The site on this single-stranded DNA-binding protein posed a mixed chemical problem. Its strands presented a greasy patch of valine and leucine side chains, bordered by lysines, arginines and exposed backbone. A helical minibinder had to cover the nonpolar part while accommodating the polar rim.

Target sequence: MMNEVVLVGRLTKDPEVVTTENNKKRALITLAVPRKFKNVDGIYETDFIRIVLWNVIALNTKEYCKSGDLLGVKGRIQINSYKDSEENTHYSTDIIAEKITFLTSKKANDVQETIEEEE

Starting binder: GLSFKEFEEILAGLPYSGQARYLLEMAIEMYKRGDITPQEFYNILNFLQEVLEEDYKTVHPDYKEDYEMMIKVIKALKKRAEKDIAAEEANQ

The predicted pose of the binder on its target:
Amino acid sequence: MMNEVVLVGRLTKDPEVVTTENNKKRALITLAVPRKFKNVDGIYETDFIRIVLWNVIALNTKEYCKSGDLLGVKGRIQINSYKDSEENTHYSTDIIAEKITFLTSKKANDVQETIEEEE
Amino acid sequence: GLSFKEFEEILAGLPYSGQARYLLEMAIEMYKRGDITPQEFYNILNFLQEVLEEDYKTVHPDYKEDYEMMIKVIKALKKRAEKDIAAEEANQ
Repeated sequence: MMNEVVLVGRLTKDPEVVTTENNKKRALITLAVPRKFKNVDGIYETDFIRIVLWNVIALNTKEYCKSGDLLGVKGRIQINSYKDSEENTHYSTDIIAEKITFLTSKKANDVQETIEEEE
Repeated sequence: GLSFKEFEEILAGLPYSGQARYLLEMAIEMYKRGDITPQEFYNILNFLQEVLEEDYKTVHPDYKEDYEMMIKVIKALKKRAEKDIAAEEANQ
């Protein structure tokens, strides 16, 4: 059984943390992830990938990261749903961070490398 | 030591293609283009090594040799990154 996403990219803006109605901490971040191959115009495109952070991961990422920092993310895909006022069901696909590694810092042994949280 | 072209040829020759191989190839390309520093390259390599070592615990037996080869490539690239970091420090 495997549900794993691994990403490396640069944070596009400083993280902001909110407290939800269930008293959990949440942050939404976006990573700029370059593509390996040039498009037909000879340009390397960039994907802007939204990632959901919960609780300790959200708080520590806000504390230690800023716009432009290079991050490694290990996470999972989660499908969520809600009904609108007309009772139509809508689905979203979220990437939920399980581990964030700070890649901008010097040597691994001199750095707080990884933040993990169970969901 | 091996050139980046030789590392890329080793990776392209592996029978299994996966997420970690793609990210490793992309890291090499970013480094060759100057998009990341030697320290950032080292840190990405270390991150990918940890991912591969964890995944290795549960990978199908048919793919274990591919994972082992990717880890060997990463270790060699980390040594190259260390040399590049030292060279940068000597020139400051």

All structures and binding effects here were computed, and only experiments could confirm them. Each candidate was compared with its parent, the best design up to that point. Residues belong to the binder unless identified as the target's.

## Candidate 1: Gln19 and Glu40

This candidate had tyrosine in place of Gln19 and methionine in place of Glu40. Gln19 had touched target Val5 and Val6, hydrogen bonding to the latter's backbone, while Glu40 had formed a salt bridge with target Arg10 and rested on target Leu70. The variant was predicted to be neither stronger nor weaker, and the parent stayed.

Tyr19 touched only target Val6, and Met40 lay against target Leu70 and Thr104. Nonpolar contact may have compensated for the lost polar bonds.

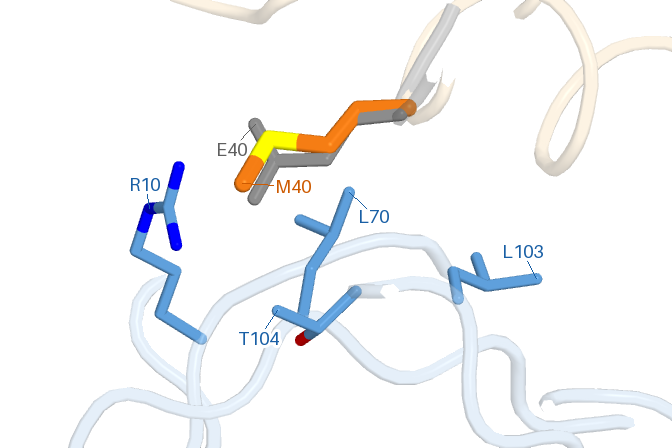
Methionine in place of Glu40 near target Arg10, Leu70 and Thr104, with the old side chain gray, the new one orange and target residues blue. These views use one predicted model apiece and draw its polar contacts as dashes; the text goes by what most predictions agree on, which may be fewer bonds.

## Candidate 2: Gln39 and Asn43

Glutamate went in place of Gln39, which had leaned on target Lys106, and leucine in place of Asn43, which had hydrogen bonded to the backbone of target Leu103 and Ser105. The pair was expected to weaken binding and was dropped.

Glu39 still met the lysine but formed no salt bridge. Leu43 touched target Leu103 but could not hydrogen bond through its side chain, a plausible cost beside exposed backbone.

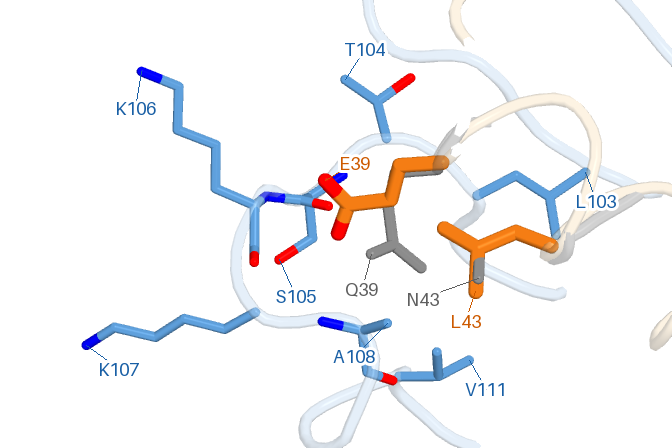
Leucine in place of Asn43 and glutamate in place of Gln39, beside target Leu103, Ser105 and Lys106.

## Candidate 3: Tyr22 and Met30

Next came phenylalanine in place of Tyr22 and leucine in place of Met30. Tyr22 had lain against target Lys36 and hydrogen bonded to its backbone, and Met30 had touched target Pro34. In the model, this variant seemed to bind less strongly than the parent.

Both new side chains kept their nonpolar contacts, but the hydrogen bond disappeared with the hydroxyl. That loss or leucine's branched shape could have mattered.

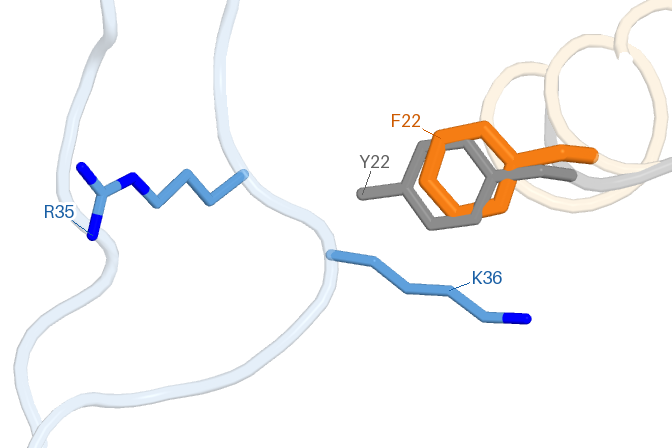
Phenylalanine in place of Tyr22, beside target Arg35 and Lys36.

## Candidate 4: Arg33 and Glu40

This one carried methionine in place of Arg33, which had rested on target Tyr44, and arginine in place of Glu40, the partner of target Arg10. It was dropped, with far weaker predicted binding.

No reliable bound arrangement emerged, so new contacts could not be read. A long, positive side chain facing target Arg10 was a likely problem, although the loss of Arg33 may have contributed.

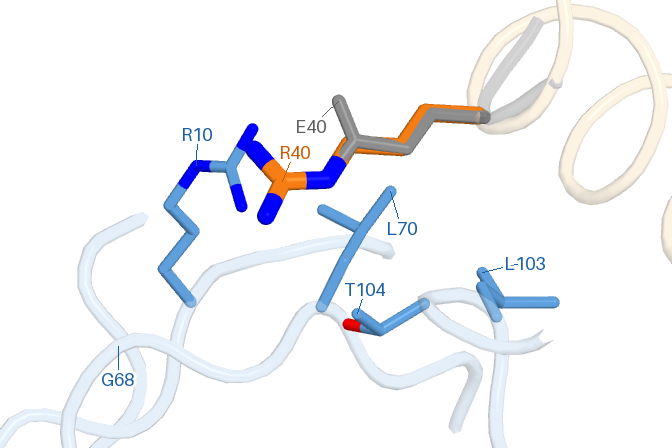
Arginine in place of Glu40, overlaid on the parent's pose near target Arg10, Leu70 and Thr104.

## Candidate 5: Glu40 and Asp55

The binder received tryptophan in place of Glu40, beside target Arg10 and Leu70, and histidine in place of Asp55, which had sat near the like charge of target Glu4. A large impairment of predicted binding followed.

Trp40 touched target Arg10, Leu70 and Thr104, and His55 hydrogen bonded to target Glu4. These favorable-looking contacts did not explain the result. Since the methionine variant had also lacked the salt bridge, tryptophan's rigid bulk was one suspect.

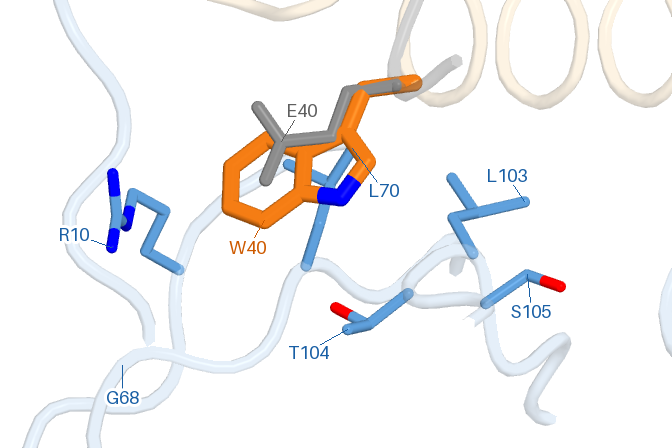
Tryptophan in place of Glu40, among target Arg10, Leu70 and Thr104.

## Candidate 6: Ile44 and Phe47

Consider aspartate in place of Ile44 and leucine in place of Phe47. Ile44 had covered target Val8 and Leu70, while Phe47 had spread over target Val6, Val8, Gly72, Val73 and Thr101. Predicted affinity fell sharply, and the parent stayed.

The model could not place this binder with confidence. Burying a carboxylate is costly, and leucine covers less surface than phenylalanine, so either could have undermined the nonpolar center.

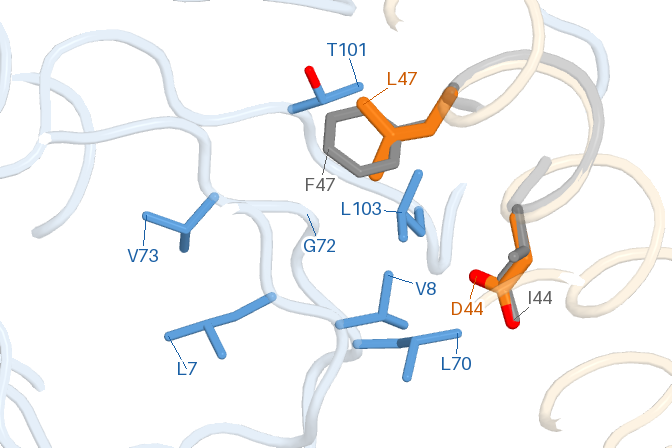
Aspartate in place of Ile44 and leucine in place of Phe47, overlaid on the parent's pose near target Val8, Leu70, Gly72 and Thr101.

## Candidate 7: Phe7 and Arg33

This candidate was built with lysine in place of both Phe7, which had no lasting target contact, and Arg33, which had lain on target Tyr44. It was predicted to be the weaker binder and was set aside.

Lys33 only grazed the tyrosine, and Met30 lost target Pro34. Arginine's flat guanidinium group may suit an aromatic neighbor better, though Lys7, still off the interface, could have disturbed the binder's fold.

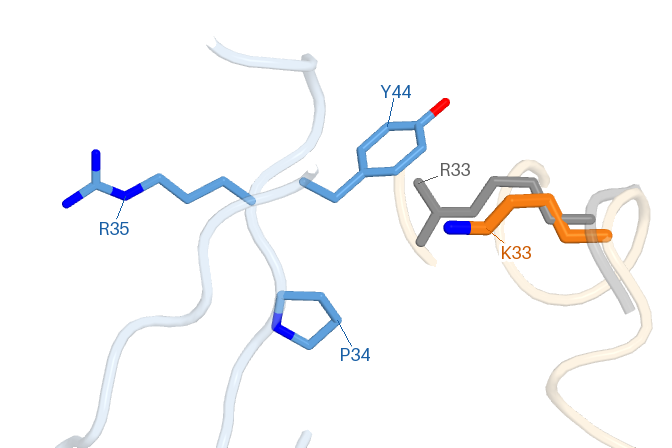
Lysine in place of Arg33, near target Pro34, Arg35 and Tyr44.

## Candidate 8: Glu25 and Glu50

Aspartate went in place of Glu25, the salt-bridge partner of target Lys36, and serine in place of Glu50, which had been near target Glu113. Binding was expected to remain about the same, so the parent stayed.

Asp25 preserved the salt bridge, suggesting that charge mattered more than length here. Ser50 just brushed target Lys99, and Met26 lost its contacts with target Arg35 and Lys36.

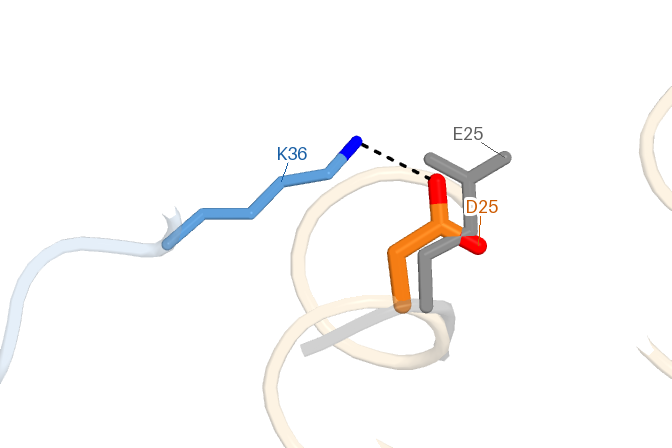
Aspartate in place of Glu25, beside target Lys36.

## Candidate 9: Asp35 and Val51

Here leucine stood in place of Asp35, whose backbone had hydrogen bonded to target Arg10, and isoleucine in place of Val51, which had touched target Val6. The modelled variant seemed to bind more strongly and became the parent.

Leu35 kept the backbone bond and added contact with target Pro34, while Ile51 stayed on target Val6. Ile36 reached target Leu70, and new hydrogen bonds joined Arg33 to the backbone of target Arg35 and Glu40 to target Thr104. Gln19 and Tyr22 lost their bonds to target backbone. Broader nonpolar coverage probably helped, but neither substitution was tested alone.

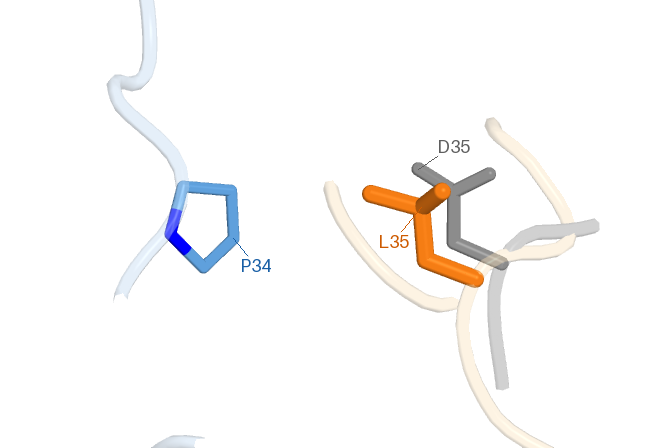
Leucine in place of Asp35, beside target Pro34.

## Candidate 10: Glu25 and Glu40

This candidate put histidine in place of Glu25, paired with target Lys36, and aspartate in place of Glu40, which had engaged target Arg10, Leu70 and Thr104. Predicted binding was far worse, and it was dropped.

His25 lost the salt bridge and hardly reached the lysine. Asp40 kept its salt bridge but lost target Thr104, while Asn43 lost its bond to target Ser105. Together with the methionine result, this hinted that reach and shape mattered at position 40 more than charge alone.

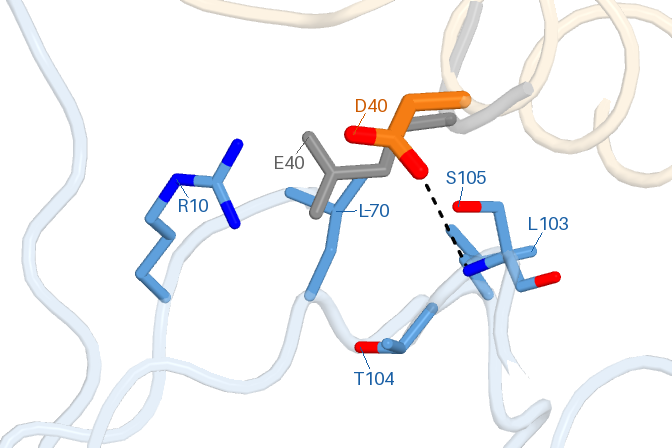
Aspartate in place of Glu40, near target Arg10, Leu70 and Thr104.

## Candidate 11: Ile44 and Glu82

The binder was given threonine in place of Ile44, which had touched target Val8 and Leu70, and lysine in place of Glu82, away from the interface. Predicted binding was enhanced, and both substitutions were carried forward.

Thr44 retained only target Val8, and Lys82 made no lasting target contact, so the contacts did not explain the gain. Unlike aspartate, threonine is uncharged and keeps isoleucine's branching, which may be why it was tolerated.

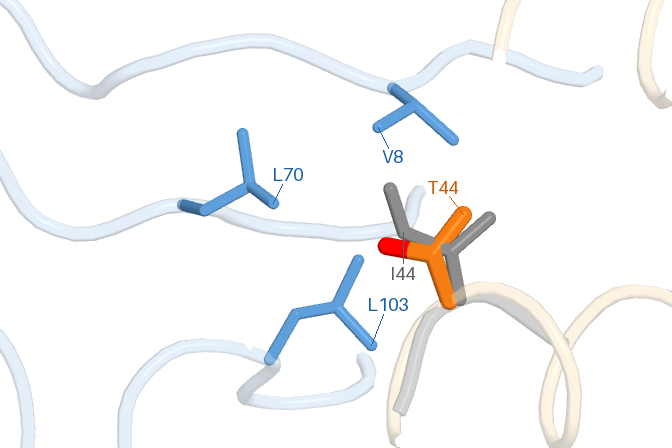
Threonine in place of Ile44, near target Val8, Leu70 and Leu103.

## Candidate 12: Leu23 and Ile51

Take alanine in place of Leu23 and valine in place of Ile51. Both old residues had touched target Val6, and Ile51 had also reached target Lys74. Predicted affinity was neither raised nor lowered, and the parent stayed.

Ala23 still met target Val6, whereas Val51 only skimmed it. Gln19 regained contact with that valine and Asp55 paired with target Lys74, perhaps offsetting the smaller side chains.

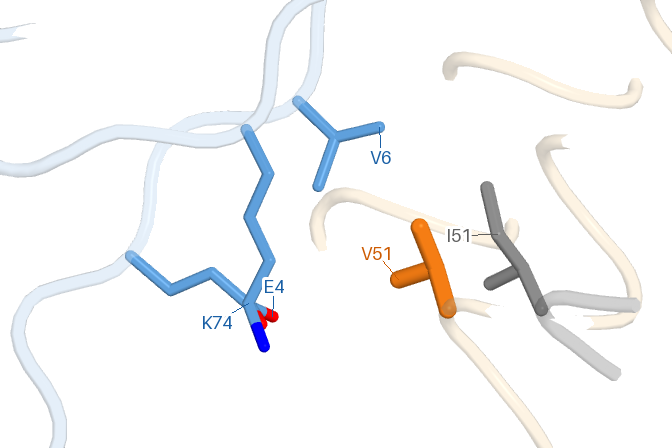
Valine in place of Ile51, near target Glu4, Val6 and Lys74.

## Candidate 13: Leu23 and Lys32

This variant was built with alanine in place of Leu23, on target Val6, and methionine in place of Lys32, which had no regular target partner. It was predicted to be no stronger or weaker and was not adopted.

Ala23 and Gln19 again touched target Val6, while Met32 stayed clear of the target. Position 23 apparently did not need leucine's full size.

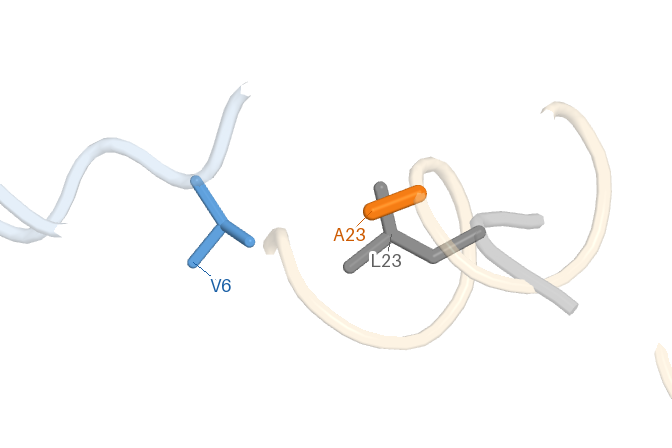
Alanine in place of Leu23, beside target Val6.

## Candidate 14: Met26 and Arg33

Tyrosine went in place of Met26, which had spanned target Pro34, Arg35 and Lys36, and phenylalanine in place of Arg33, which had touched target Tyr44 and bonded to the backbone of target Arg35. The pair was expected to weaken binding and was discarded.

Tyr26 hydrogen bonded to the backbone of target Pro34 but lost target Arg35. Phe33 scarcely met target Tyr44, and Met30 lost the proline. Rigid rings may have followed this surface less well than flexible chains.

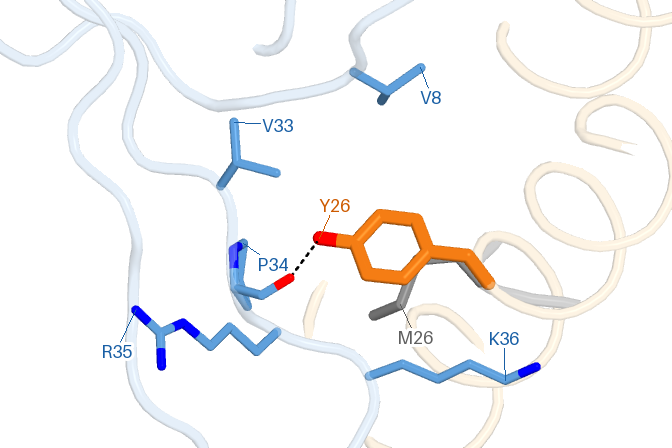
Tyrosine in place of Met26, beside target Pro34, Arg35 and Lys36.

## Candidate 15: Glu29 and Asn43

Next was glycine in place of Glu29, which had lightly touched target Lys36 and Tyr44, with aspartate in place of Asn43, bonded to the backbone of target Leu103. By prediction, it seemed to bind less strongly, so the parent stayed.

Gly29 had no lasting contact and may have loosened its helix. Asp43 touched target Leu103 without the hydrogen bond, and Gln39 lost target Lys106. Like leucine, aspartate lacks asparagine's amide donor, a possible common cause.

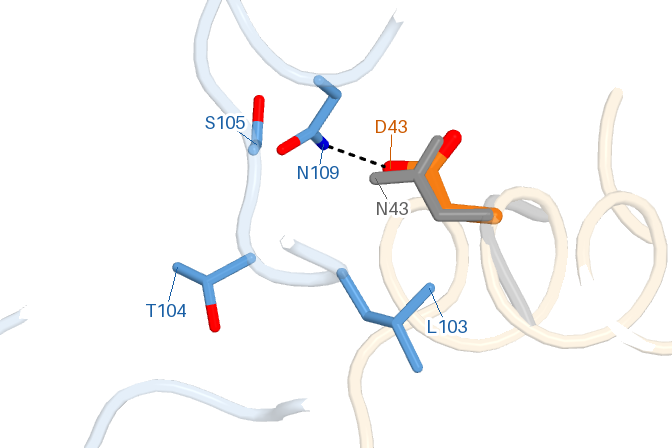
Aspartate in place of Asn43, near target Leu103, Thr104 and Ser105.

## Candidate 16: Tyr22 and Glu25

This candidate combined phenylalanine in place of Tyr22, which had rested on target Lys36, with alanine in place of Glu25, that lysine's salt-bridge partner. Predicted binding was worse, and it was dropped.

Phe22 lost steady contact and Ala25 only grazed the lysine, probably leaving it poorly held. The parent already lacked Tyr22's hydrogen bond, so that bond could not account for this decline.

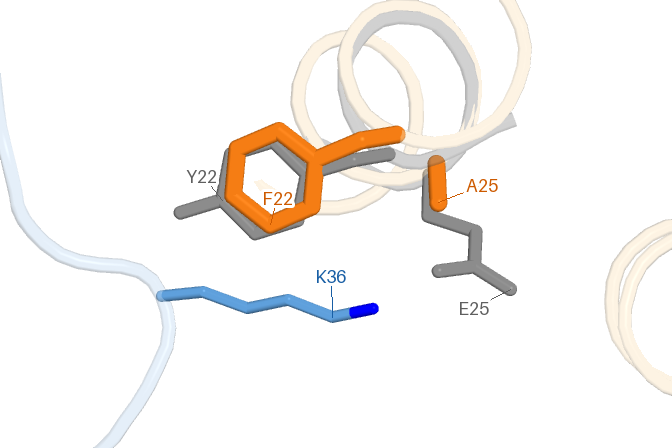
Alanine in place of Glu25 and phenylalanine in place of Tyr22, beside target Lys36.

## Candidate 17: Leu23 and Glu29

The binder received phenylalanine in place of Leu23, on target Val6, and histidine in place of Glu29, at the fringe of target Lys36 and Tyr44. Predicted binding was impaired, and the parent stayed.

Phe23 kept target Val6 and His29 settled against both neighbors, but Arg33 lost its bond to the backbone of target Arg35. The added bulk may have displaced this helix.

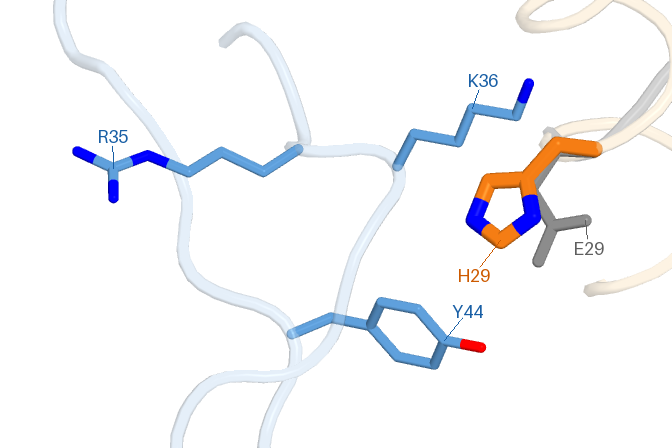
Histidine in place of Glu29, near target Arg35, Lys36 and Tyr44.

## The resulting design

The best design was candidate 11, predicted to bind far better than the start, with a confidently modelled interface. It carried leucine in place of Asp35, threonine in place of Ile44, isoleucine in place of Val51 and lysine in place of Glu82.

Final binder: GLSFKEFEEILAGLPYSGQARYLLEMAIEMYKRGLITPQEFYNTLNFLQEILEEDYKTVHPDYKEDYEMMIKVIKALKKRAKKDIAAEEANQ

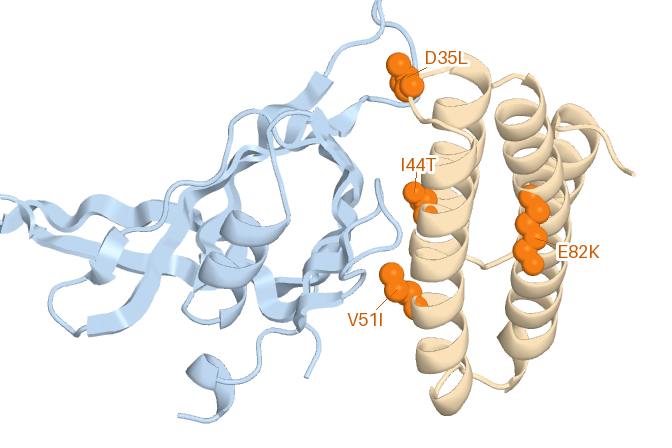
The final complex, with the target pale blue, the binder pale orange and side chains that differ from the start as orange spheres.

With substitutions always made in pairs, the preferences remained inferences. The predictions favored an uncharged center, with Phe47 over target Val6 and Val8, threonine at 44, and aliphatic side chains at 23 and 51, where smaller ones were tolerated. Around target Pro34, they favored Met26, Met30 and Leu35.

At the rim, they favored Tyr22 and an acid at 25 for target Lys36, Arg33 against target Tyr44, and Asn43's amide for the backbone of target Leu103. Position 40, beside target Arg10 and Leu70, suited a medium-length, unbranched chain such as glutamate or methionine. The changes to avoid, on these predictions, were arginine, tryptophan or aspartate at 40, a charge at 44 combined with a smaller residue at 47, replacing Glu29 with glycine or histidine, and giving up the rim's arginine, amide or acid at 33, 43 and 25.